User: What surface does this antibody Fv cover on its target, a bacterial NADH dehydrogenase or one domain of it?

Target: MKKLYVCLGSACHLKGAEKIAKIFEEMIETHGLKDKIILKGSFCLGPCLEAVVIKFEDRIIKNVTPENAKEVFEKEILPLLED

Starting design: VH: EVQLVESGGGLVQPGGSLRLSCAASGFTFSEYSMNWVRQAPGKGLEWVGEIKLKGLGRTTHYAESVKGRFTISRDDSKNSLYLQMNSLKTEDTAVYYCAREALVLSDGFLIEDGIDPWGQGTTVTVSS VL: DIVMTQTPLSLSVTPGQPASISCKSSQSLVDSDGHTFLNWVLQKPGQSPQRLIYEASNRTSGVPDRFSGSGSGTDFTLKISRVEAEDVGVYYCMQSKPYWTFGQGTKLEIK

This is the structural model for those sequences.
């Protein structure tokens, strides 16, 4: 099982981190991935100018928004689950 | 300074219900995921479930042994964590601990990992 | 489901002597970025559990340096270089990948 971290610091909160997390939970559910991905929180050390930041495995993805979150999941997260 | 104080334990008959509370102080409660862990008499530790922090929608996850019978909730305005236990069984007899999900440094981020601190526990006895 | 197996389940040690506790996981606890999701927890008699070690080898604040954790992948070890009377209790390894499961515990006693 792999961890998907969503940054929840002040800048990321203002840019919709909670909405992004909800979208990711819905994507996990609809793709049947509850046994493969677990959503976790993280906090950046220092100012986060490229909010919202997510981390999946060793990959850091910046400038995630509620509007692009579904595309980010489909293009950046799902391919890393292929065996 | 960080404190977790459980309450609401007691004696209950099988099939009964009980609600446990956990009062938190000394930290920003809404920014931490919270856990319940139990310990049956003379036995080891068993994770019961987790409720995510506010930023992750306060979603819950449960151990298979309690799924469908136990409900975790939180009230961030009161710094309080709850465990609603329904359809209790004798095997639910245990000391119940509330516990904070810890943050650890990894690759320049603070990430959720582990449990620290733990509360003092409250005892639940399910017996006829 | 990740199974955590501790050995020994009971350990009787003369004060001043070393002690070693093994923990094996059924799956790797190391992430691709090198983070290790293993913790050690001590429960002293009559007390609640407390974290000793996080990320396999990092001591929690206030834990004496006679405690050390090591290991990789699926095999982990907690060592006490010189056991003292206050070290009595039950030691648990715990994985945090993905949720929490505990080893059976190792009861440490003074002989």
């Amino acid at each position: 099982m792999k961890k998907l971290y969503v940054c929840l610091g002040s800048a990321c909160h203002l840019k919709g981190a909670e909405k992004i997390a909800k979208i990711f939970e819905e994507m996990i559910e609809t793709h049947g991935l509850k046994d493969k991905i677990i959503l976790k929180g993280s906090f950046c050390l220092g100012p986060c100018l490229e909010a919202v930041v997510i981390k999946f495995e060793d990959r850091i993805i910046k400038n995630v928004t509620p509007e692009n979150a579904k595309e980010v999941f489909e293009k950046e997260i799902l391919p890393l689950l292929e065996d | 300074e960080v404190q977790l104080v459980e309450s609401g334990g007691g004696l209950v008959q099988p099939g009964g219900s009980l609600r446990l509370s956990c009062a938190a102080s000394g930290f920003t409660f809404s920014e931490y995921s919270m856990n319940w862990v139990r310990q049956a008499p003379g036995k080891g530790l068993e994770w019961v479930g987790e409720i995510k922090l506010k930023g992750l929608g306060r979603t819950t996850h449960y151990a298979e042994s309690v799924k469908g019978r136990f409900t975790i909730s939180r009230d961030d305005s009161k710094n309080s964590l709850y465990l609603q236990m329904n359809s209790l069984k004798t095997e639910d007899t245990a000391v119940y601990y509330c516990a904070r999900e810890a943050l650890v440094l990894s690759d320049g981020f603070l990430i959720e990992d582990g449990i620290d601190p733990w509360g003092q526990g409250t005892t639940v006895t399910v017996s006829s | 489901d990740i199974v955590m197996t501790q050995t020994p389940l009971s350990l009787s040690v003369t004060p001043g002597q070393p002690a070693s506790i093994s923990c094996k996981s059924s799956q790797s606890l190391v992430d691709s970025d090198g983070h290790t999701f293993l913790n050690w927890v001590l429960q002293k008699p009559g007390q609640s559990p407390q974290r000793l070690i996080y990320e396999a080898s990092n001591r929690t604040s206030g834990v004496p340096d006679r405690f050390s954790g090591s290991g990789s992948g699926t095999d982990f070890t907690l060592k006490i270089s010189r056991v003292e009377a206050e070290d009595v209790g039950v030691y648990y390894c715990m994985q945090s990948k993905p949720y929490w499961t505990f080893g059976q515990g190792t009861k440490l006693e003074i002989k």

Reply: It covers mostly strands and their adjoining loops. The heavy chain lies along target Leu39 to Leu45, while the light chain meets the target's N-terminus and the region around Lys55 and Glu57. Numbering is sequential along each chain. All structures and binding changes here are computed by a model, not measured.

User: What does light-chain Asp31 to Tyr do?

Reply: The predicted effect is negative. This CDR-L1 aspartate sits near target Glu57, so removing its charge might seem helpful. But the tyrosine candidate has no reliable pose to explain the result. The start remains the running best.

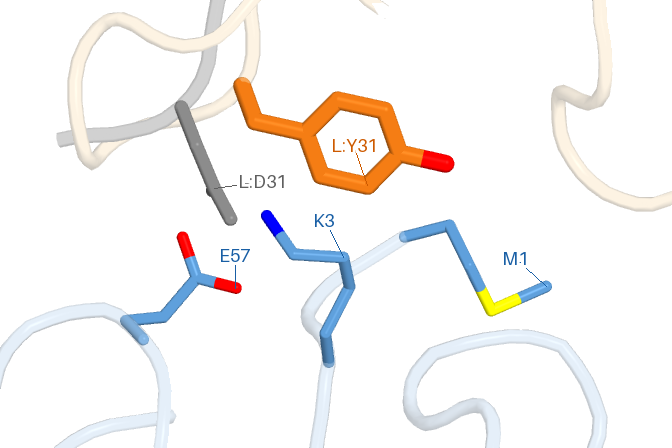
Light-chain Asp31 (gray) to Tyr (orange), with target Met1, Lys3 and Glu57 in blue. The close-ups each come from a single predicted structure, whose polar contacts are dashed; a bond that most other predictions lack is treated as absent in the text.

User: And light-chain Ser96 to Met?

Reply: It has a strongly negative predicted effect and is dropped. The serine, in CDR-L3, hydrogen-bonds through its backbone to target Lys3. Methionine may not fit there, though this candidate cannot be placed with confidence.

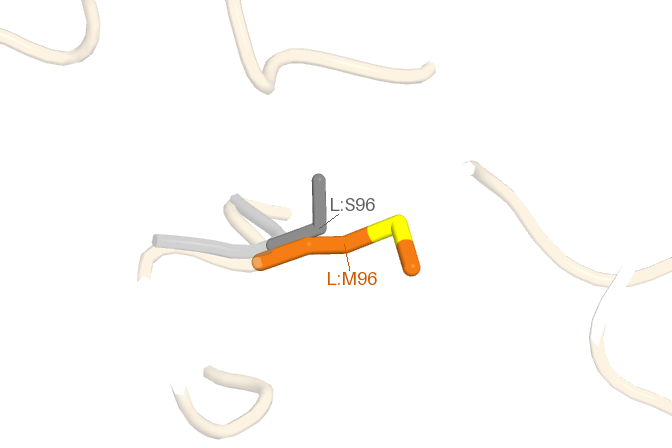
Light-chain Ser96 to Met, overlaid on the earlier design's pose.

User: What about heavy-chain Phe109 to Ile?

Reply: The prediction is negative, so phenylalanine stays. Its ring, in CDR-H3, rests against target Cys44, Val53, Lys55 and Ile60. A smaller, branched side chain may cover this largely nonpolar patch less well, but the new pose is uncertain.

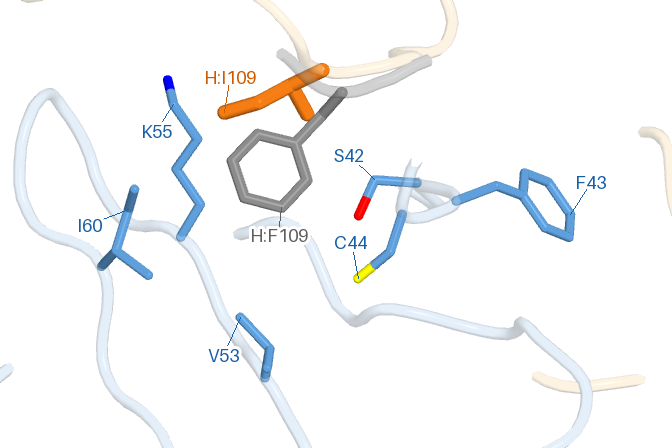
Heavy-chain Phe109 to Ile, overlaid on the earlier pose, with target Cys44, Val53, Lys55 and Ile60.

User: Heavy-chain Leu105 to Glu?

Reply: Here the predicted effect is positive. Glutamate keeps leucine's contact with target Leu45, and nearby in CDR-H3, heavy-chain Gly108 gains a backbone hydrogen bond to that residue's backbone. Glutamate's methylene groups may supply the packing while its charged tip favors a better loop position. This becomes the running best.

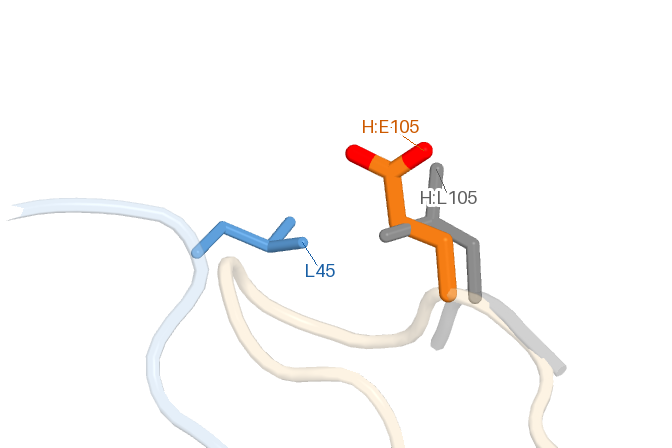
Heavy-chain Leu105 to Glu, with target Leu45.

User: How does light-chain Pro98 to Ser fare?

Reply: Its predicted effect is positive, and it is carried forward. In the running best, this CDR-L3 proline touches target Lys3 and Ile38. Serine lies against target Met1 instead, and light-chain Ser96 regains the backbone bond to target Lys3 seen at the start. Releasing proline's constraint plausibly lets the loop settle.

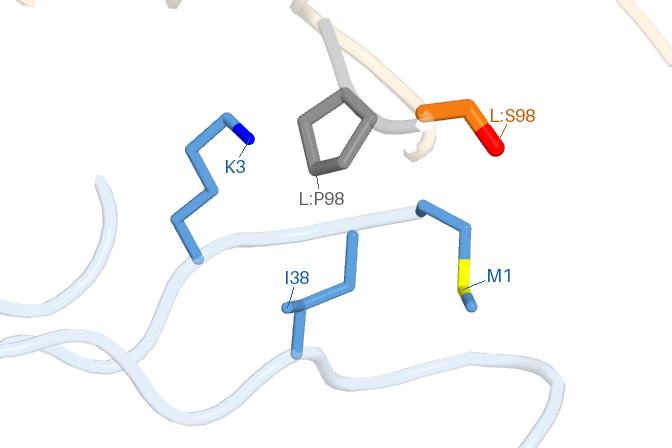
Light-chain Pro98 to Ser, with target Met1, Lys3 and Ile38.

User: And heavy-chain Ile111 to Leu?

Reply: The prediction is positive, making this the running best. Both side chains, in CDR-H3, rest on target Tyr5, while heavy-chain Asp107 loses contact with target Lys55. The contacts offer no clear explanation, though leucine's different branching may suit the surface better.

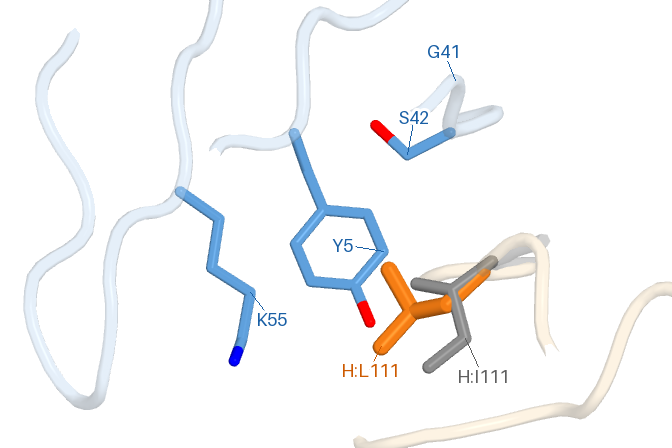
Heavy-chain Ile111 to Leu, with target Tyr5, Gly41, Ser42 and Lys55.

User: What happens with light-chain Ser96 to Gly?

Reply: A strongly negative predicted effect rules it out. The backbone bond to target Lys3 survives, but heavy-chain Glu50 loses its salt bridge to target Lys40. Since methionine also fares badly, serine may shape the loop in a way that neither a bulky residue nor flexible glycine can.

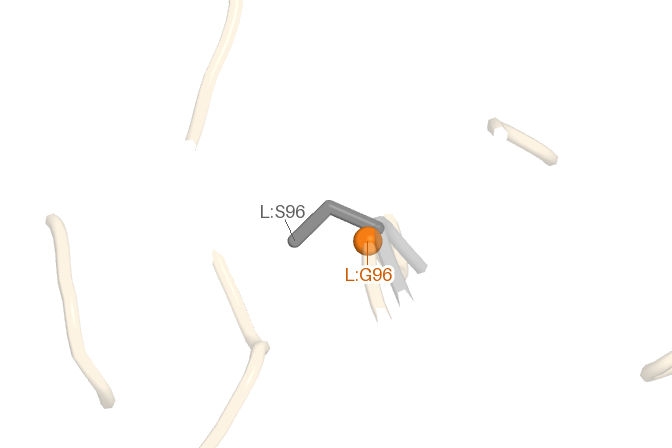
Light-chain Ser96 to Gly in close-up.

User: Light-chain Lys97 to Tyr?

Reply: The predicted effect is strongly negative, so lysine stays. From CDR-L3 it only grazes target Met1, Lys3 and Ile38. Tyrosine presses against Met1 and Lys3 and hydrogen-bonds to the Met1 backbone, while light-chain Ser32 gains a backbone bond to target Glu57. However, light-chain Ser96 loses its bond to target Lys3, and heavy-chain Glu50 its bridge to target Lys40. The ring may win its contacts by disturbing others.

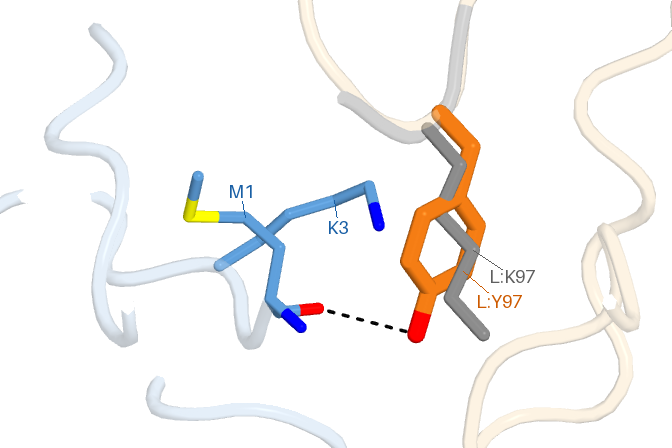
Light-chain Lys97 to Tyr, with target Met1 and Lys3.

User: What about heavy-chain Leu110 to Asp?

Reply: That mutation is strongly negative in the prediction and is not kept. Both residues pair their CDR-H3 backbone with that of target Phe43 and touch target Leu45, so the contacts alone don't explain it. A likely cost is putting a charge against a nonpolar surface, away from water.

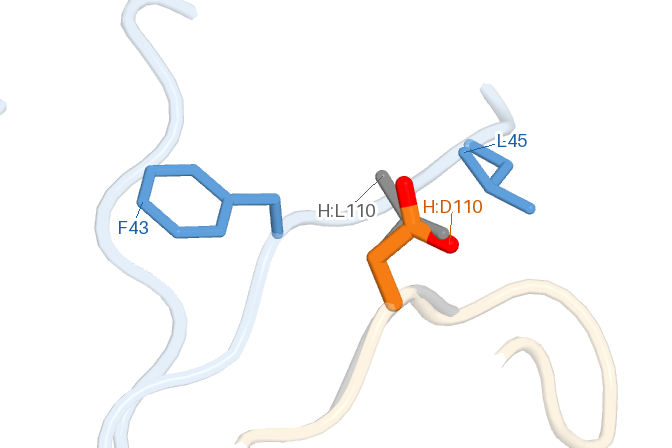
Heavy-chain Leu110 to Asp, with target Phe43 and Leu45.

User: And heavy-chain Phe109 to Gly?

Reply: The model predicts a large negative effect, leaving the running best unchanged. The ring's packing against target Cys44, Val53 and Ile60 gives way to faint contact with Phe43 and Cys44. Elsewhere, heavy-chain Thr59 and His61 gain hydrogen bonds to target Glu25, but heavy-chain Glu50 and Glu105 lose their hold on target Lys40 and Leu45, respectively. This suggests the binder shifts without its anchor.

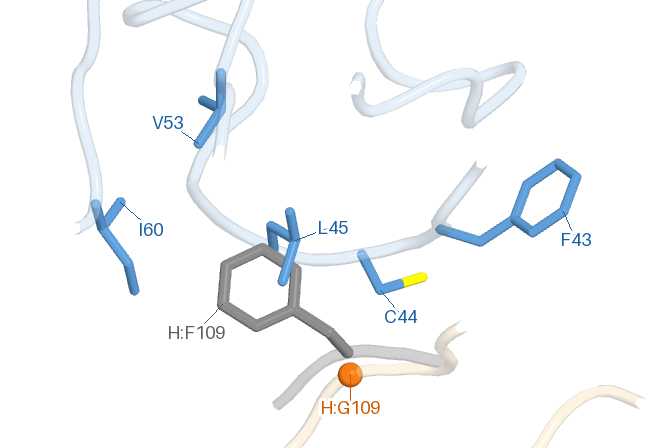
Heavy-chain Phe109 to Gly, with target Phe43, Cys44, Val53 and Ile60.

User: How about heavy-chain Glu112 to Lys?

Reply: The predicted effect is strongly negative, and glutamate is retained. This CDR-H3 residue lies against target Lys40 and Gly41, bonding to the Gly41 backbone through both its own backbone and its side chain. Lysine gives up those bonds, making a backbone bond to Lys40 and touching Gly41 and Phe43. The salt bridge from heavy-chain Glu50 also disappears, as does heavy-chain Leu103's contact with target Phe43. The lost bonds and a positive charge beside Lys40 probably both hurt.

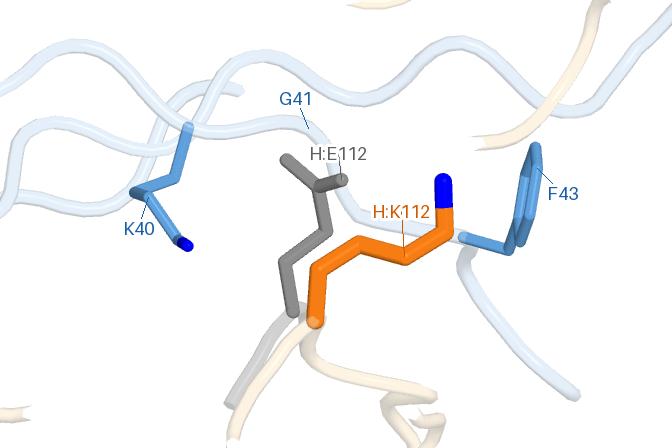
Heavy-chain Glu112 to Lys, with target Lys40, Gly41 and Phe43.

User: Light-chain Trp100 to Tyr?

Reply: A positive predicted effect makes this the running best. Either CDR-L3 ring only brushes target Lys40, and heavy-chain Glu50 loses its bridge to that lysine, so the contacts don't account for the gain. It does suggest that losing this bridge is not enough to explain the earlier setbacks.

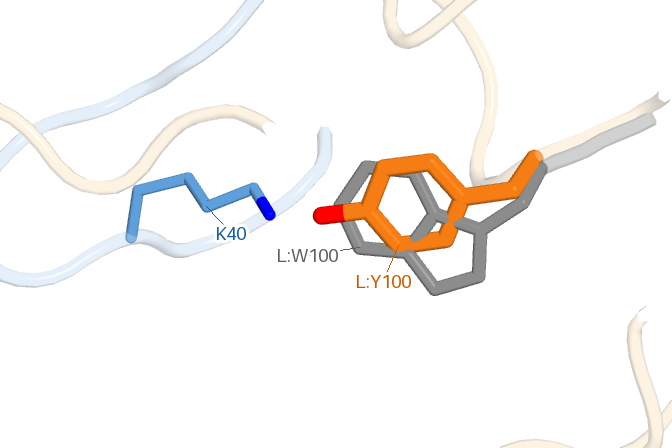
Light-chain Trp100 to Tyr, with target Lys40.

User: What does light-chain His35 to Asp do?

Reply: The predicted effect is about neutral, so histidine stays. Both residues, in CDR-L1, hardly reach target Lys55, which may be why the complementary charge brings little. Heavy-chain Asp113 gains a salt bridge to target Lys3, while light-chain Asp33 loses contact with target Glu57.

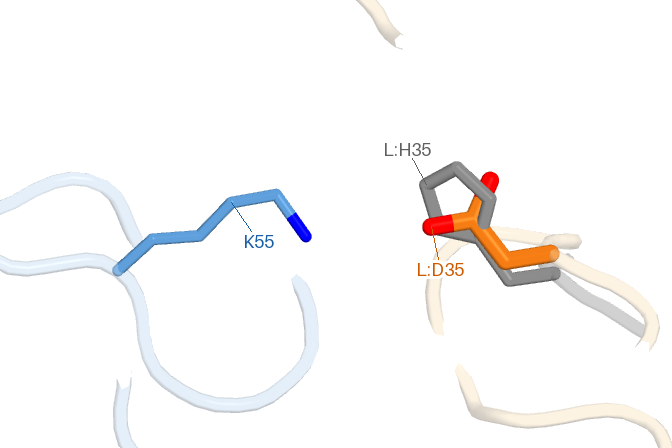
Light-chain His35 to Asp, with target Lys55.

User: And heavy-chain Phe109 to Glu?

Reply: It comes out negative in the prediction and is set aside. Glutamate merely skims target Ser42 to Leu45 and Lys55, giving up the ring's packing. Heavy-chain Thr59 and Leu111 gain contacts with target Glu25 and Ser42, respectively, while CDR-L1 loses packing against target Glu57. Together with isoleucine and glycine, this suggests that the patch prefers a large nonpolar ring.

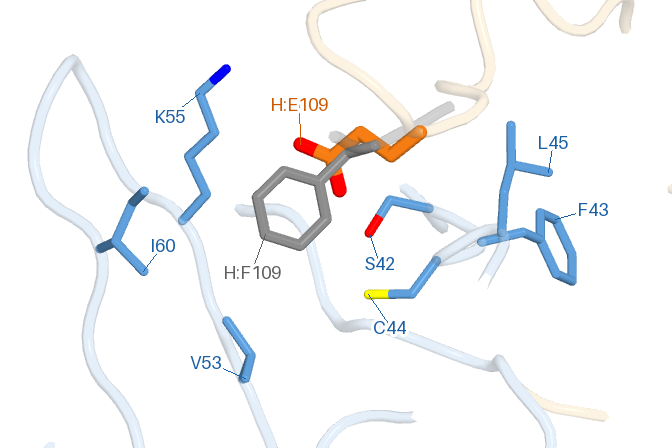
Heavy-chain Phe109 to Glu, with target Phe43, Cys44, Val53, Lys55 and Ile60.

User: What about light-chain Tyr99 to Trp?

Reply: Predicted binding is essentially unchanged, and tyrosine stays. In CDR-L3 it touches target Met1 and Ile38, whereas tryptophan keeps only Ile38. Target Lys40 regains its bridge to heavy-chain Glu50 and hydrogen-bonds to light-chain Tyr100, so gains and losses may cancel.

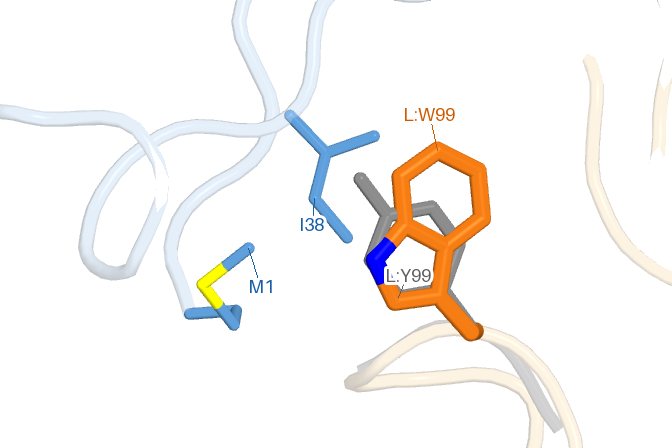
Light-chain Tyr99 to Trp, with target Met1 and Ile38.

User: Which candidate is best overall?

Reply: The one combining heavy-chain Leu105 to Glu and Ile111 to Leu with light-chain Pro98 to Ser and Trp100 to Tyr. Against the start, the predicted effect is strongly positive, and the interface is modelled with confidence.

Its sequence: VH: EVQLVESGGGLVQPGGSLRLSCAASGFTFSEYSMNWVRQAPGKGLEWVGEIKLKGLGRTTHYAESVKGRFTISRDDSKNSLYLQMNSLKTEDTAVYYCAREALVESDGFLLEDGIDPWGQGTTVTVSS VL: DIVMTQTPLSLSVTPGQPASISCKSSQSLVDSDGHTFLNWVLQKPGQSPQRLIYEASNRTSGVPDRFSGSGSGTDFTLKISRVEAEDVGVYYCMQSKSYYTFGQGTKLEIK

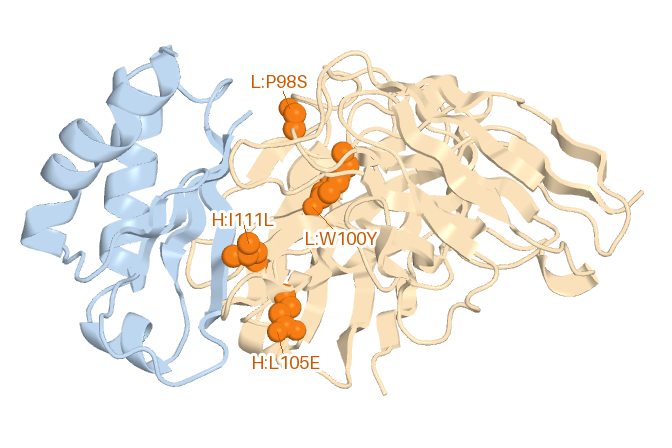
The final complex, with the target pale blue, the binder pale orange and the mutated side chains as orange spheres.

User: So what does this target want from a binder?

Reply: The predictions favor a CDR-H3 whose backbone pairs with target Gly41, Phe43 and Leu45. They favor an aromatic ring at heavy-chain 109 against target Cys44, Val53 and Ile60, leucines at heavy-chain 110 and 111 against target Leu45 and Tyr5, and glutamates at heavy-chain 105 and 112. Salt bridges from heavy-chain Glu101 to target Lys40 and from light-chain Asp33 to target Lys55 also feature, though no mutation tests them.

In the light chain, they favor serines at 96 and 98, near the target's N-terminus, and tyrosine at 100. They disfavor removing the heavy-chain Phe109 ring, an acid at heavy-chain 110, a positive charge at heavy-chain 112, methionine or glycine at light-chain 96, and tyrosine at light-chain 31 or 97.